# Substitutions in a minibinder against Cas1

The target is the bacterial CRISPR-associated endonuclease Cas1.

Target sequence: MSFQKLYIKNKAYLSYTNNLIKIKTEDSENTACLDDIDTILVENYHTTITTALLAQLSKSDISVIFCDEKFMPSSILLGINKNSRTTKIQKAQVLLSKPKLNQIWQKIVYSKVENQSKVLKIFSIKENYLDSLLPRVKSNDKEHIEAVAAAYYFKELFDSDFSRNSLLDGRNSALNFGYTVFRSSICRYLIAYGLNPAFGIHHSSELNAFNLADDLIEPFRPIIDLFVKRKINKDTELTSAIKVELLKLLDEIVIYDNQRVQISYCMKQIVANYQSICLGKVEDLKLFRL

Starting binder: RKLSPEEKLEKLAERLKEAFPDEAKVSFWGGQSEESRVSVNLVEAPDIIYVIIYDEDEDEFALFISNEKGNIQLYIDLDDLDDLD

The predicted pose of the binder on its target:
């Protein structure tokens, strides 16, 4: 089942009436039912939104992303009134043992590197190197295989001149956009399941409110990389059409628990799985396969 | 003037680019959603990958030198970057 992705590109006035979002622009007025929407991207820096709509979106499981003046994602909407079970869940989250966290991180890194290897193979880049690294992914990735794998992977996927921080490379803009879309989708599920996004598995930056989302996104990053390799050159501008395609990646199919499911559903299930691990109900994190 | 681990890695990447502009391809990786790292490929030996990261558990920087045949890991000290300009 696919839900609507709502891309509000132009300056608009956004309001709420009778379970509908109303979108008024200079040229038109449109509505959509909140029950049918899973993602809203508000791109225009000058768009206005009523407090009534904010209140309704905050109660929903809708991922809401706001852009800055450069049309890049800069903030998300998270509800705060998610209650008495949240305290129990967050107490369990904080008490999860370091050995258990280290084992979970090992699985996350393994899945990421395995998916990176699959992406290279899709483009007929037949390298044994990433596969040879997989047995070296240990508890807490103590040999830092994630870092070594990523350095090799991006060079082979794109080119030897590729630099991840280059602002002149259009592929980096697309990667950043896609990763933020996926991060936002994971964050809305973390909040819905009563987890605190700041308390990560591996990421622990005191400046990062989303450490846990940054841990859980890692197996999904190769999906964004695959899209960018297929569609984006270093000279490509991040157009509205490309942004819409990146949003729609949440509807793409992966294999989770031996079933074909959409990525957004997979994210929800992984978050529910992590909550259950924190509560002591299950032992293992299940991750998807490409 | 004490640099954070990310600032030390960024400064290291800048110094490597300045010292070896024709001999090395140097990338600094970092951001709110990605762990900071420096990667280096030598023009004359492109199959060898050098990666420097900060190991929070050991409170040390690690250098990885790797190719298809093998990998080694060394811990290194970047405190001299606090003093140099």
């Amino acid at each position: 089942m696919s839900f609507q992705k709502l891309y509000i590109k132009n300056k608009a006035y956004l309001s709420y009436t009778n379970n509908l979002i109303k979108i008024k622009t200079e040229d038109s007025e449109n509505t959509a039912c909140l029950d049918d929407i899973d993602t809203i991207l508000v791109e225009n820096y000058h768009t206005t939104i009523t407090t009534a709509l904010l209140a309704q979106l905050s109660k929903s499981d809708i991922s809401v992303i706001f852009c800055d003046e450069k049309f890049m994602p800069s903030s998300i909407l998270l509800g705060i009134n998610k209650n008495s079970r949240t305290t129990k869940i967050q107490k369990a989250q904080v008490l999860l043992s370091k050995p258990k966290l280290n084992q979970i991180w090992q699985k996350i890194v393994y899945s990421k590197v395995e998916n990176q290897s699959k992406v290279l193979k899709i483009f007929s880049i037949k390298e044994n190197y990433l596969d040879s690294l997989l047995p070296r992914v240990k508890s807490n990735d103590k040999e830092h295989i994630e870092a070594v794998a990523a350095a090799y992977y991006f060079k082979e996927l794109f080119d030897s001149d590729f630099s991840r921080n280059s602002l002149l490379d259009g592929r980096n803009s697309a990667l950043n956009f896609g990763y933020t879309v996926f991060r936002s989708s994971i964050c809305r599920y973390l909040i819905a399941y009563g987890l605190n996004p700041a308390f990560g598995i591996h990421h622990s930056s005191e400046l990062n409110a989303f450490n846990l989302a940054d841990d859980l996104i890692e197996p999904f990053r190769p999906i964004i990389d695959l899209f960018v390799k297929r569609k984006i050159n270093k000279d490509t501008e991040l157009t509205s059409a490309i942004k819409v395609e990146l949003l729609k990646l949440l509807d793409e199919i992966v294999i989770y628990d031996n079933q074909r499911v959409q990525i957004s559903y997979c994210m929800k299930q992984i978050v529910a799985n992590y909550q259950s691990i924190c509560l002591g109900k299950v032992e293992d994190l299940k991750l998807f396969r490409l | 003037r004490k640099l954070s681990p990310e600032e030390k890695l960024e400064k290291l990447a800048e110094r490597l680019k300045e010292a070896f502009p024709d001999e090395a391809k140097v990338s600094f990786w970092g951001g709110q959603s990605e762990e900071s790292r420096v990667s280096v490929n030598l023009v004359e030996a492109p199959d060898i990958i050098y990666v420097i990261i900060y190991d929070e558990d050991e409170d040390e920087f690690a250098l990885f030198i790797s190719n298809e045949k093998g990998n080694i890991q060394l811990y290194i000290d970047l405190d001299d970057l606090d003093d140099l300009d």

Every structure here is a computer model, and every binding outcome is a prediction rather than a measurement.

## 1. E34D/F64V

E34D/F64V is likely a large improvement. In a binder loop, the shorter D34 keeps the salt bridge to target R164 and adds one to R221. On strand 4, V64 gives up phenylalanine's contact with target E143 but still rests against H144 and V148. Binder I49 and V51 gain packing too, and D57 pairs with target K98, so the smaller side chain may let the sheet settle closer. Neither substitution can be credited alone, and the pair becomes the working design.

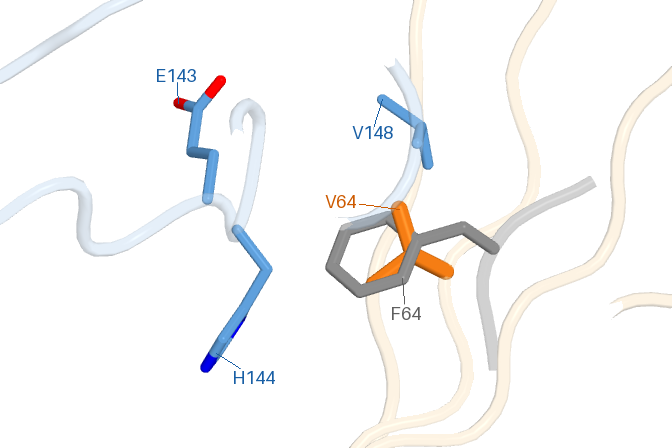
F64V beside target E143, H144 and V148, with the old side chain gray, the new one orange and target residues blue. Dashes in these pictures mark polar contacts in a single prediction; the text follows the consensus of the predictions, so the two can differ.

## 2. Y75H

Modelled with the target, the Y75H variant seems about as good a binder. The strand 5 tyrosine only grazes target H144, and histidine makes no lasting contact, so there is probably little to lose. Y75 stays.

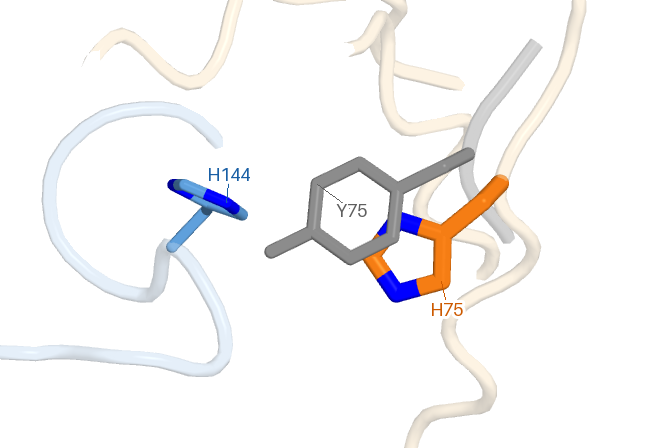
Y75H near target H144.

## 3. Q73I

Q73I likely makes the binder looser than the working design. The strand 5 glutamine hydrogen-bonds to target H144 and the backbone of K142. Isoleucine lies against E143 and H144 instead, and binder N71 shifts its hydrogen bond to the target's E143 backbone. The new packing apparently fails to repay these changes, and Q73 stays.

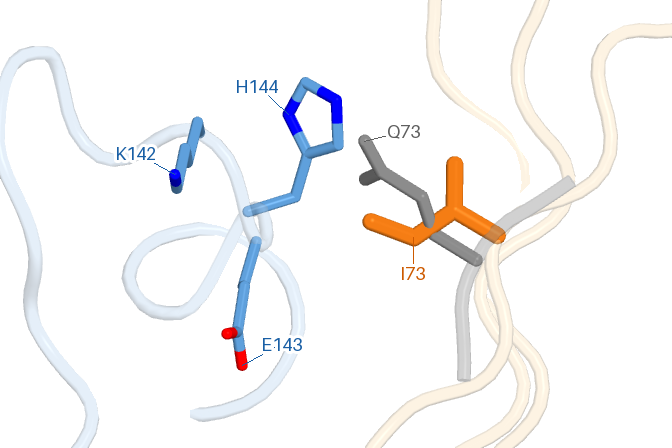
Q73I with target K142, E143 and H144.

## 4. R37Y

I read R37Y as a non-event for predicted binding. On strand 2, arginine pairs with target E146 and touches A147. Tyrosine loses the salt bridge but spreads across A147, A150 and A151, while binder W29 loses contact with that last alanine. Gains and losses may cancel, and R37 remains.

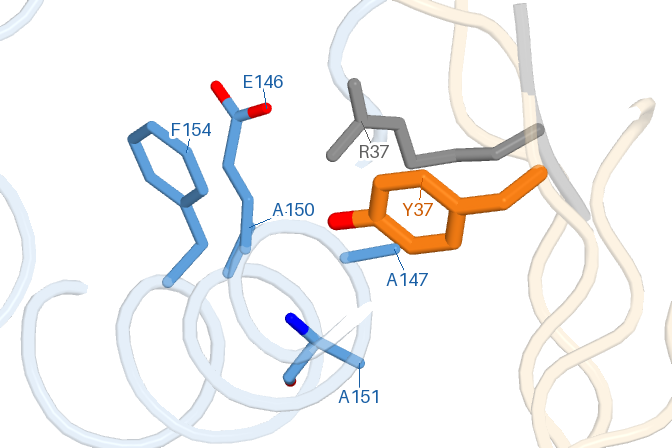
R37Y with target E146, A147, A150 and A151.

## 5. S27N/S66A/Q73L

In silico, S27N/S66A/Q73L should raise affinity. On strand 1, N27 only brushes target F162, whose backbone the serine bonded. A66, on strand 4, still touches target V148 and bonds to Y129 through its backbone. L73 surrenders glutamine's hydrogen bonds to target K142 and H144, so these are evidently dispensable here. Binder I49 gains packing against target V148, but the contacts do not fully explain the result. All three substitutions carry forward.

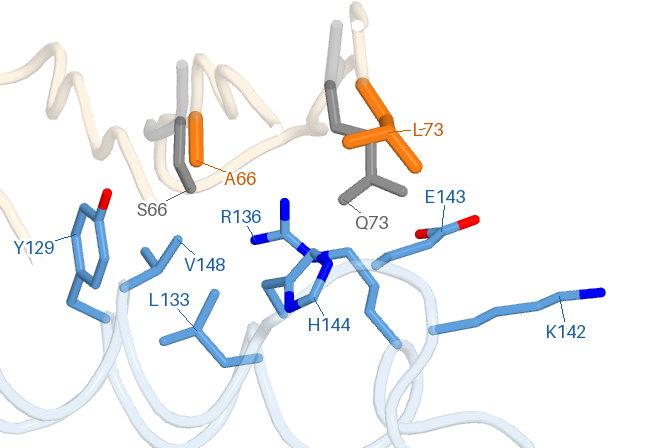
S66A and Q73L among target Y129, K142, H144 and V148.

## 6. R37Y/N41D/A45L

R37Y/N41D/A45L is likely a major setback. Y37 again trades the salt bridge with target E146 for contact with alanines. D41, also on strand 2, pairs with target K155, while loop position 45 has no stable contact either way. Elsewhere, binder I49 and V64 lose packing against target Y152 and V148, respectively, which may outweigh the new charge pair. The variant is dropped.

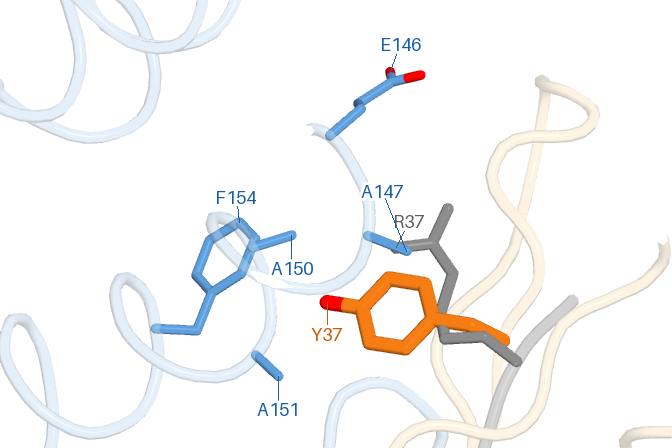
R37Y beside target E146, A147 and A150.

## 7. R37Y/I49V

In the modelled complex, R37Y/I49V appears to be a much weaker binder. No reliable binding arrangement emerges, so the new contacts are unknown. In the working design, R37 pairs with target E146, and I49, on strand 3, nestles against target Y129, V148 and Y152. Since R37Y alone was neutral in an earlier background, I suspect the shortened residue 49. Neither is kept.

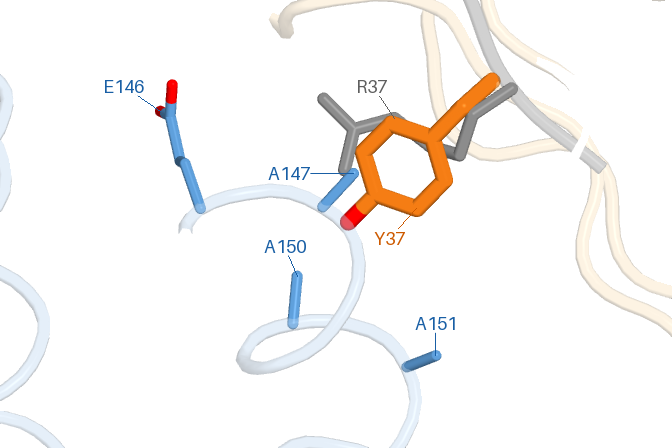
R37Y with target E146, A147, A150 and A151.

## 8. N71Y

N71Y likely tightens binding relative to the working design. The strand 5 asparagine hydrogen-bonds to target R136 and E143. Tyrosine packs against both and bonds to the E143 backbone, while binder W29 regains contact with target A151. A broad ring with a polar tip plausibly suits these long, charged side chains, covering their carbon stems while still hydrogen-bonding. Y71 joins the working design.

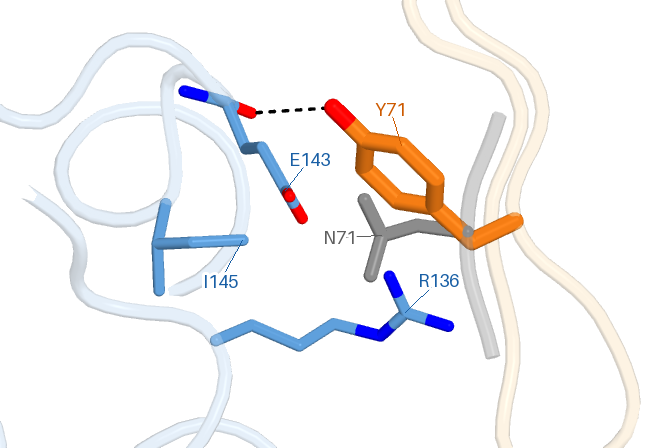
N71Y with target R136, E143 and I145.

## 9. E56K

To my eye, E56K is a wash for predicted binding. Both versions of this loop residue hydrogen-bond to target S204, and lysine also reaches the backbone of H202. Tolerance of a charge reversal suggests that charge matters little here. E56 stays.

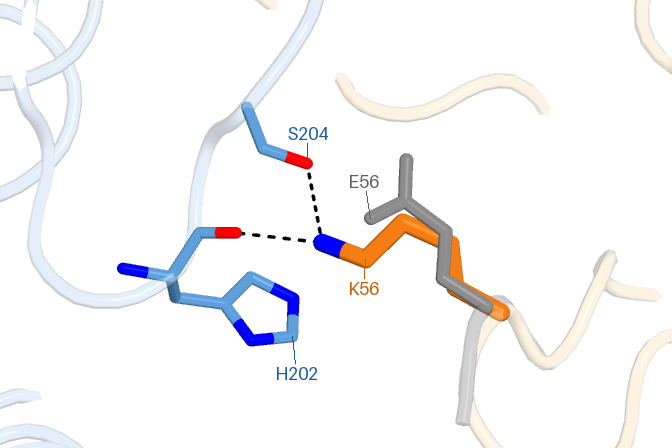
E56K beside target H202 and S204.

## 10. W29H/V51A

Computationally, W29H/V51A should lower affinity sharply, and the model finds no convincing placement for the binder. In the working design, W29 on strand 1 covers target A151, F154 and R164, while V51 on strand 3 meets A147 and V148. Shrinking both probably removes too much nonpolar surface. The pair is rejected.

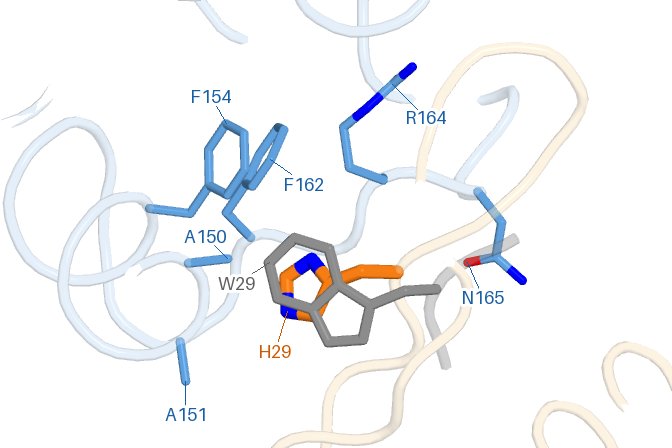
W29H with target A151, F154 and R164.

## 11. W29H

W29H alone is likely a setback. The smaller, more polar histidine still touches target R164 but loses A151 and F154, suggesting that this patch needs tryptophan's broad ring. Binder R37 also loses its salt bridge. The milder decline implies that V51A added to the damage in the previous variant. W29 stays.

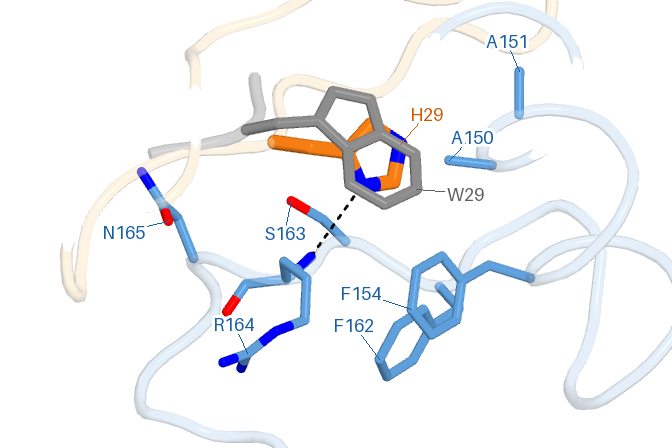
W29H near target A151, F154, R164 and N165.

## 12. N41D/Y71N

The modelled N41D/Y71N complex suggests a weaker binder. D41 turns a packing contact with target K155 into a salt bridge, while N71 returns to hydrogen-bonding target R136 and E143 without the ring's packing. Undoing the favorable tyrosine substitution is the probable cost, and the salt bridge does not rescue it. The working design stands.

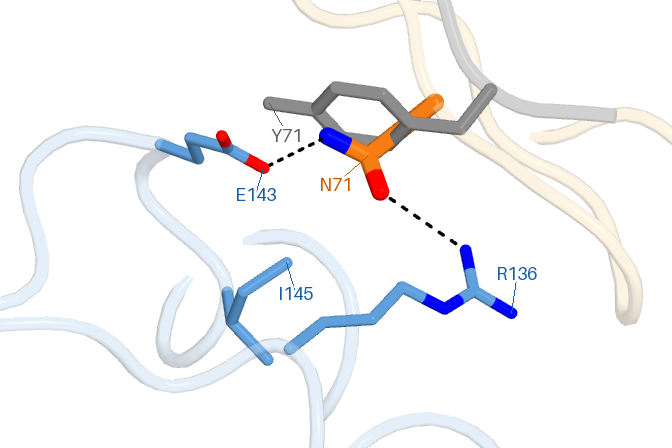
Y71N with target R136, E143 and I145.

## 13. I53V/D55V/Y71I

I53V/D55V/Y71I likely loosens binding. On strand 3, V53 still meets target H144, but V55 cannot make aspartate's hydrogen bond and scarcely reaches that histidine. I71 keeps contact with target R136 and loses E143. Either loss could matter, and none of the three is kept.

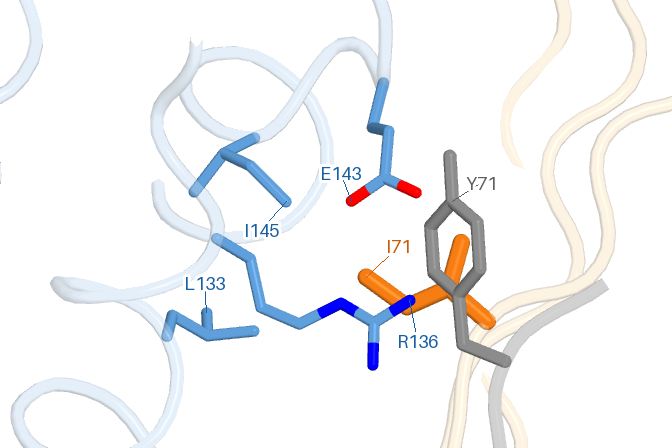
Y71I beside target R136 and E143.

## 14. K25R/V51L/Y71L

As I see it, K25R/V51L/Y71L is a heavy loss for predicted binding. On strand 1, R25 loses lysine's salt bridge to target D161 despite keeping the charge. L51 retains valine's partners, target A147 and V148, while L71 only skims target R136, E143 and their neighbors. Binder W29 and I49 lose some packing too, hinting at a poorer overall fit. The variant is set aside.

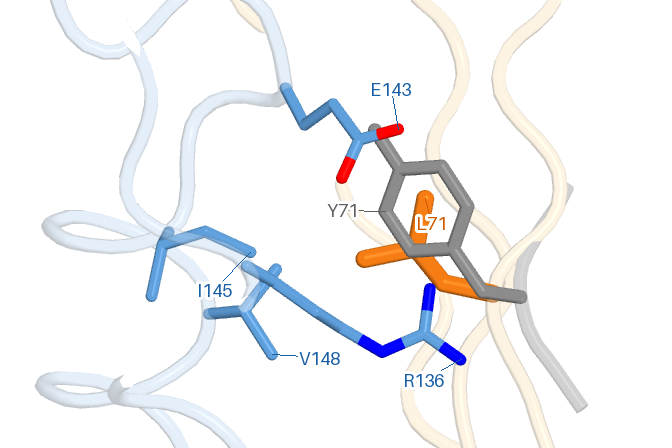
Y71L with target R136, E143, I145 and V148.

## 15. A19K/I49V

In silico, A19K/I49V should greatly lower affinity. Position 19, in the binder's first helix, has no lasting target contact before or after. V49 loses target Y129 and Y152 and makes only glancing contact with V148 and A151. Valine is probably too short here, consistent with variant 7, though I49V is never tested alone. Both substitutions are dropped.

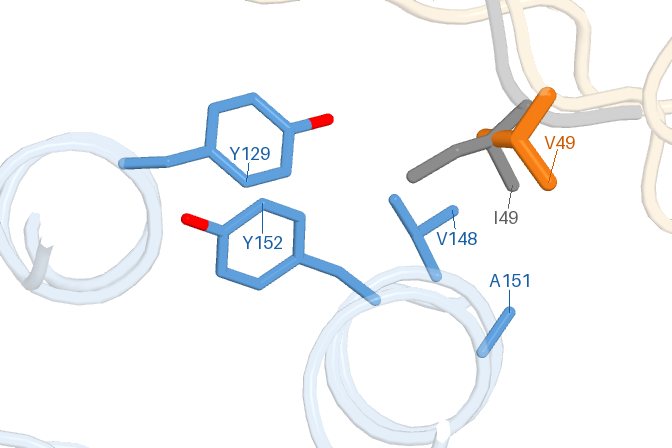
I49V among target Y129, V148, A151 and Y152.

## 16. Q32R/D57L/Y75M

Q32R/D57L/Y75M is likely a step backward. Loop residue Q32 rests against target N176, whereas R32 sits near the similarly charged R183. In another loop, L57 forfeits aspartate's salt bridge to target K98 and hydrogen bond to N140. M75 loses only a faint contact with target H144. Repulsion and lost polar contacts are both plausible causes, and the working design is unchanged.

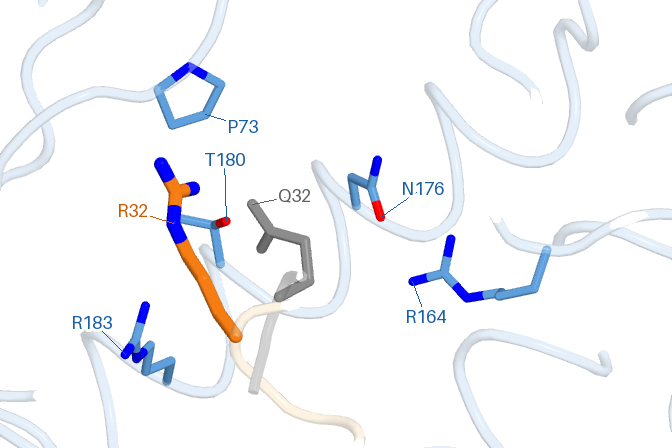
Q32R near target N176 and R183.

## What this target wants

The best design is variant 8, which carries S27N/E34D/F64V/S66A/N71Y/Q73L. It is predicted to bind far better than the start, with a confidently modelled interface.

Final binder: RKLSPEEKLEKLAERLKEAFPDEAKVNFWGGQSDESRVSVNLVEAPDIIYVIIYDEDEDEFALVIANEKGYILLYIDLDDLDDLD

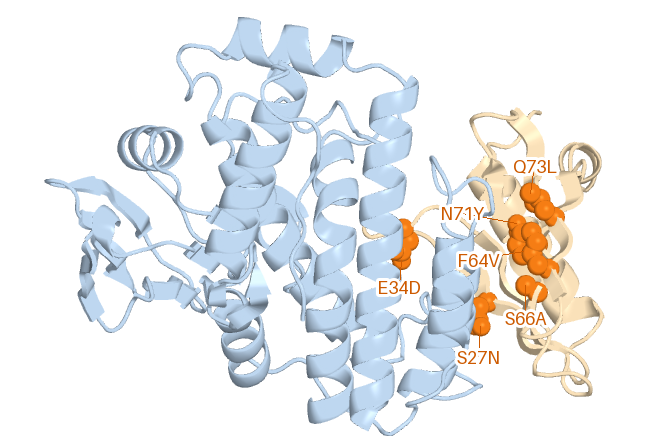
The final complex, with the target pale blue, the binder pale orange and side chains that differ from the start as orange spheres.

The predictions favor a binder sheet that fits nonpolar side chains closely against the target helix around A147, V148, A151 and Y152. That means tryptophan at binder position 29 and, on evidence from combined substitutions, isoleucine at 49 and valine at 51 and 64. At 71 they favor tyrosine, which both packs against target R136 and E143 and makes a hydrogen bond.

Around that core, the best model matches the binder's polar residues to the target: D34 with R164 and R221, D57 with K98, K25 with D161, and D55 with H144. Their individual worth is untested. Binder positions 56 and 75 appear more forgiving, as does 37 when changed alone.

The predictions argue against shrinking binder residues 29, 49 or 51, swapping Y71 for asparagine or an aliphatic residue, or introducing Q73I alone. They also suggest caution about placing positive charge beside target R183, or counting on a new salt bridge to make up for lost packing.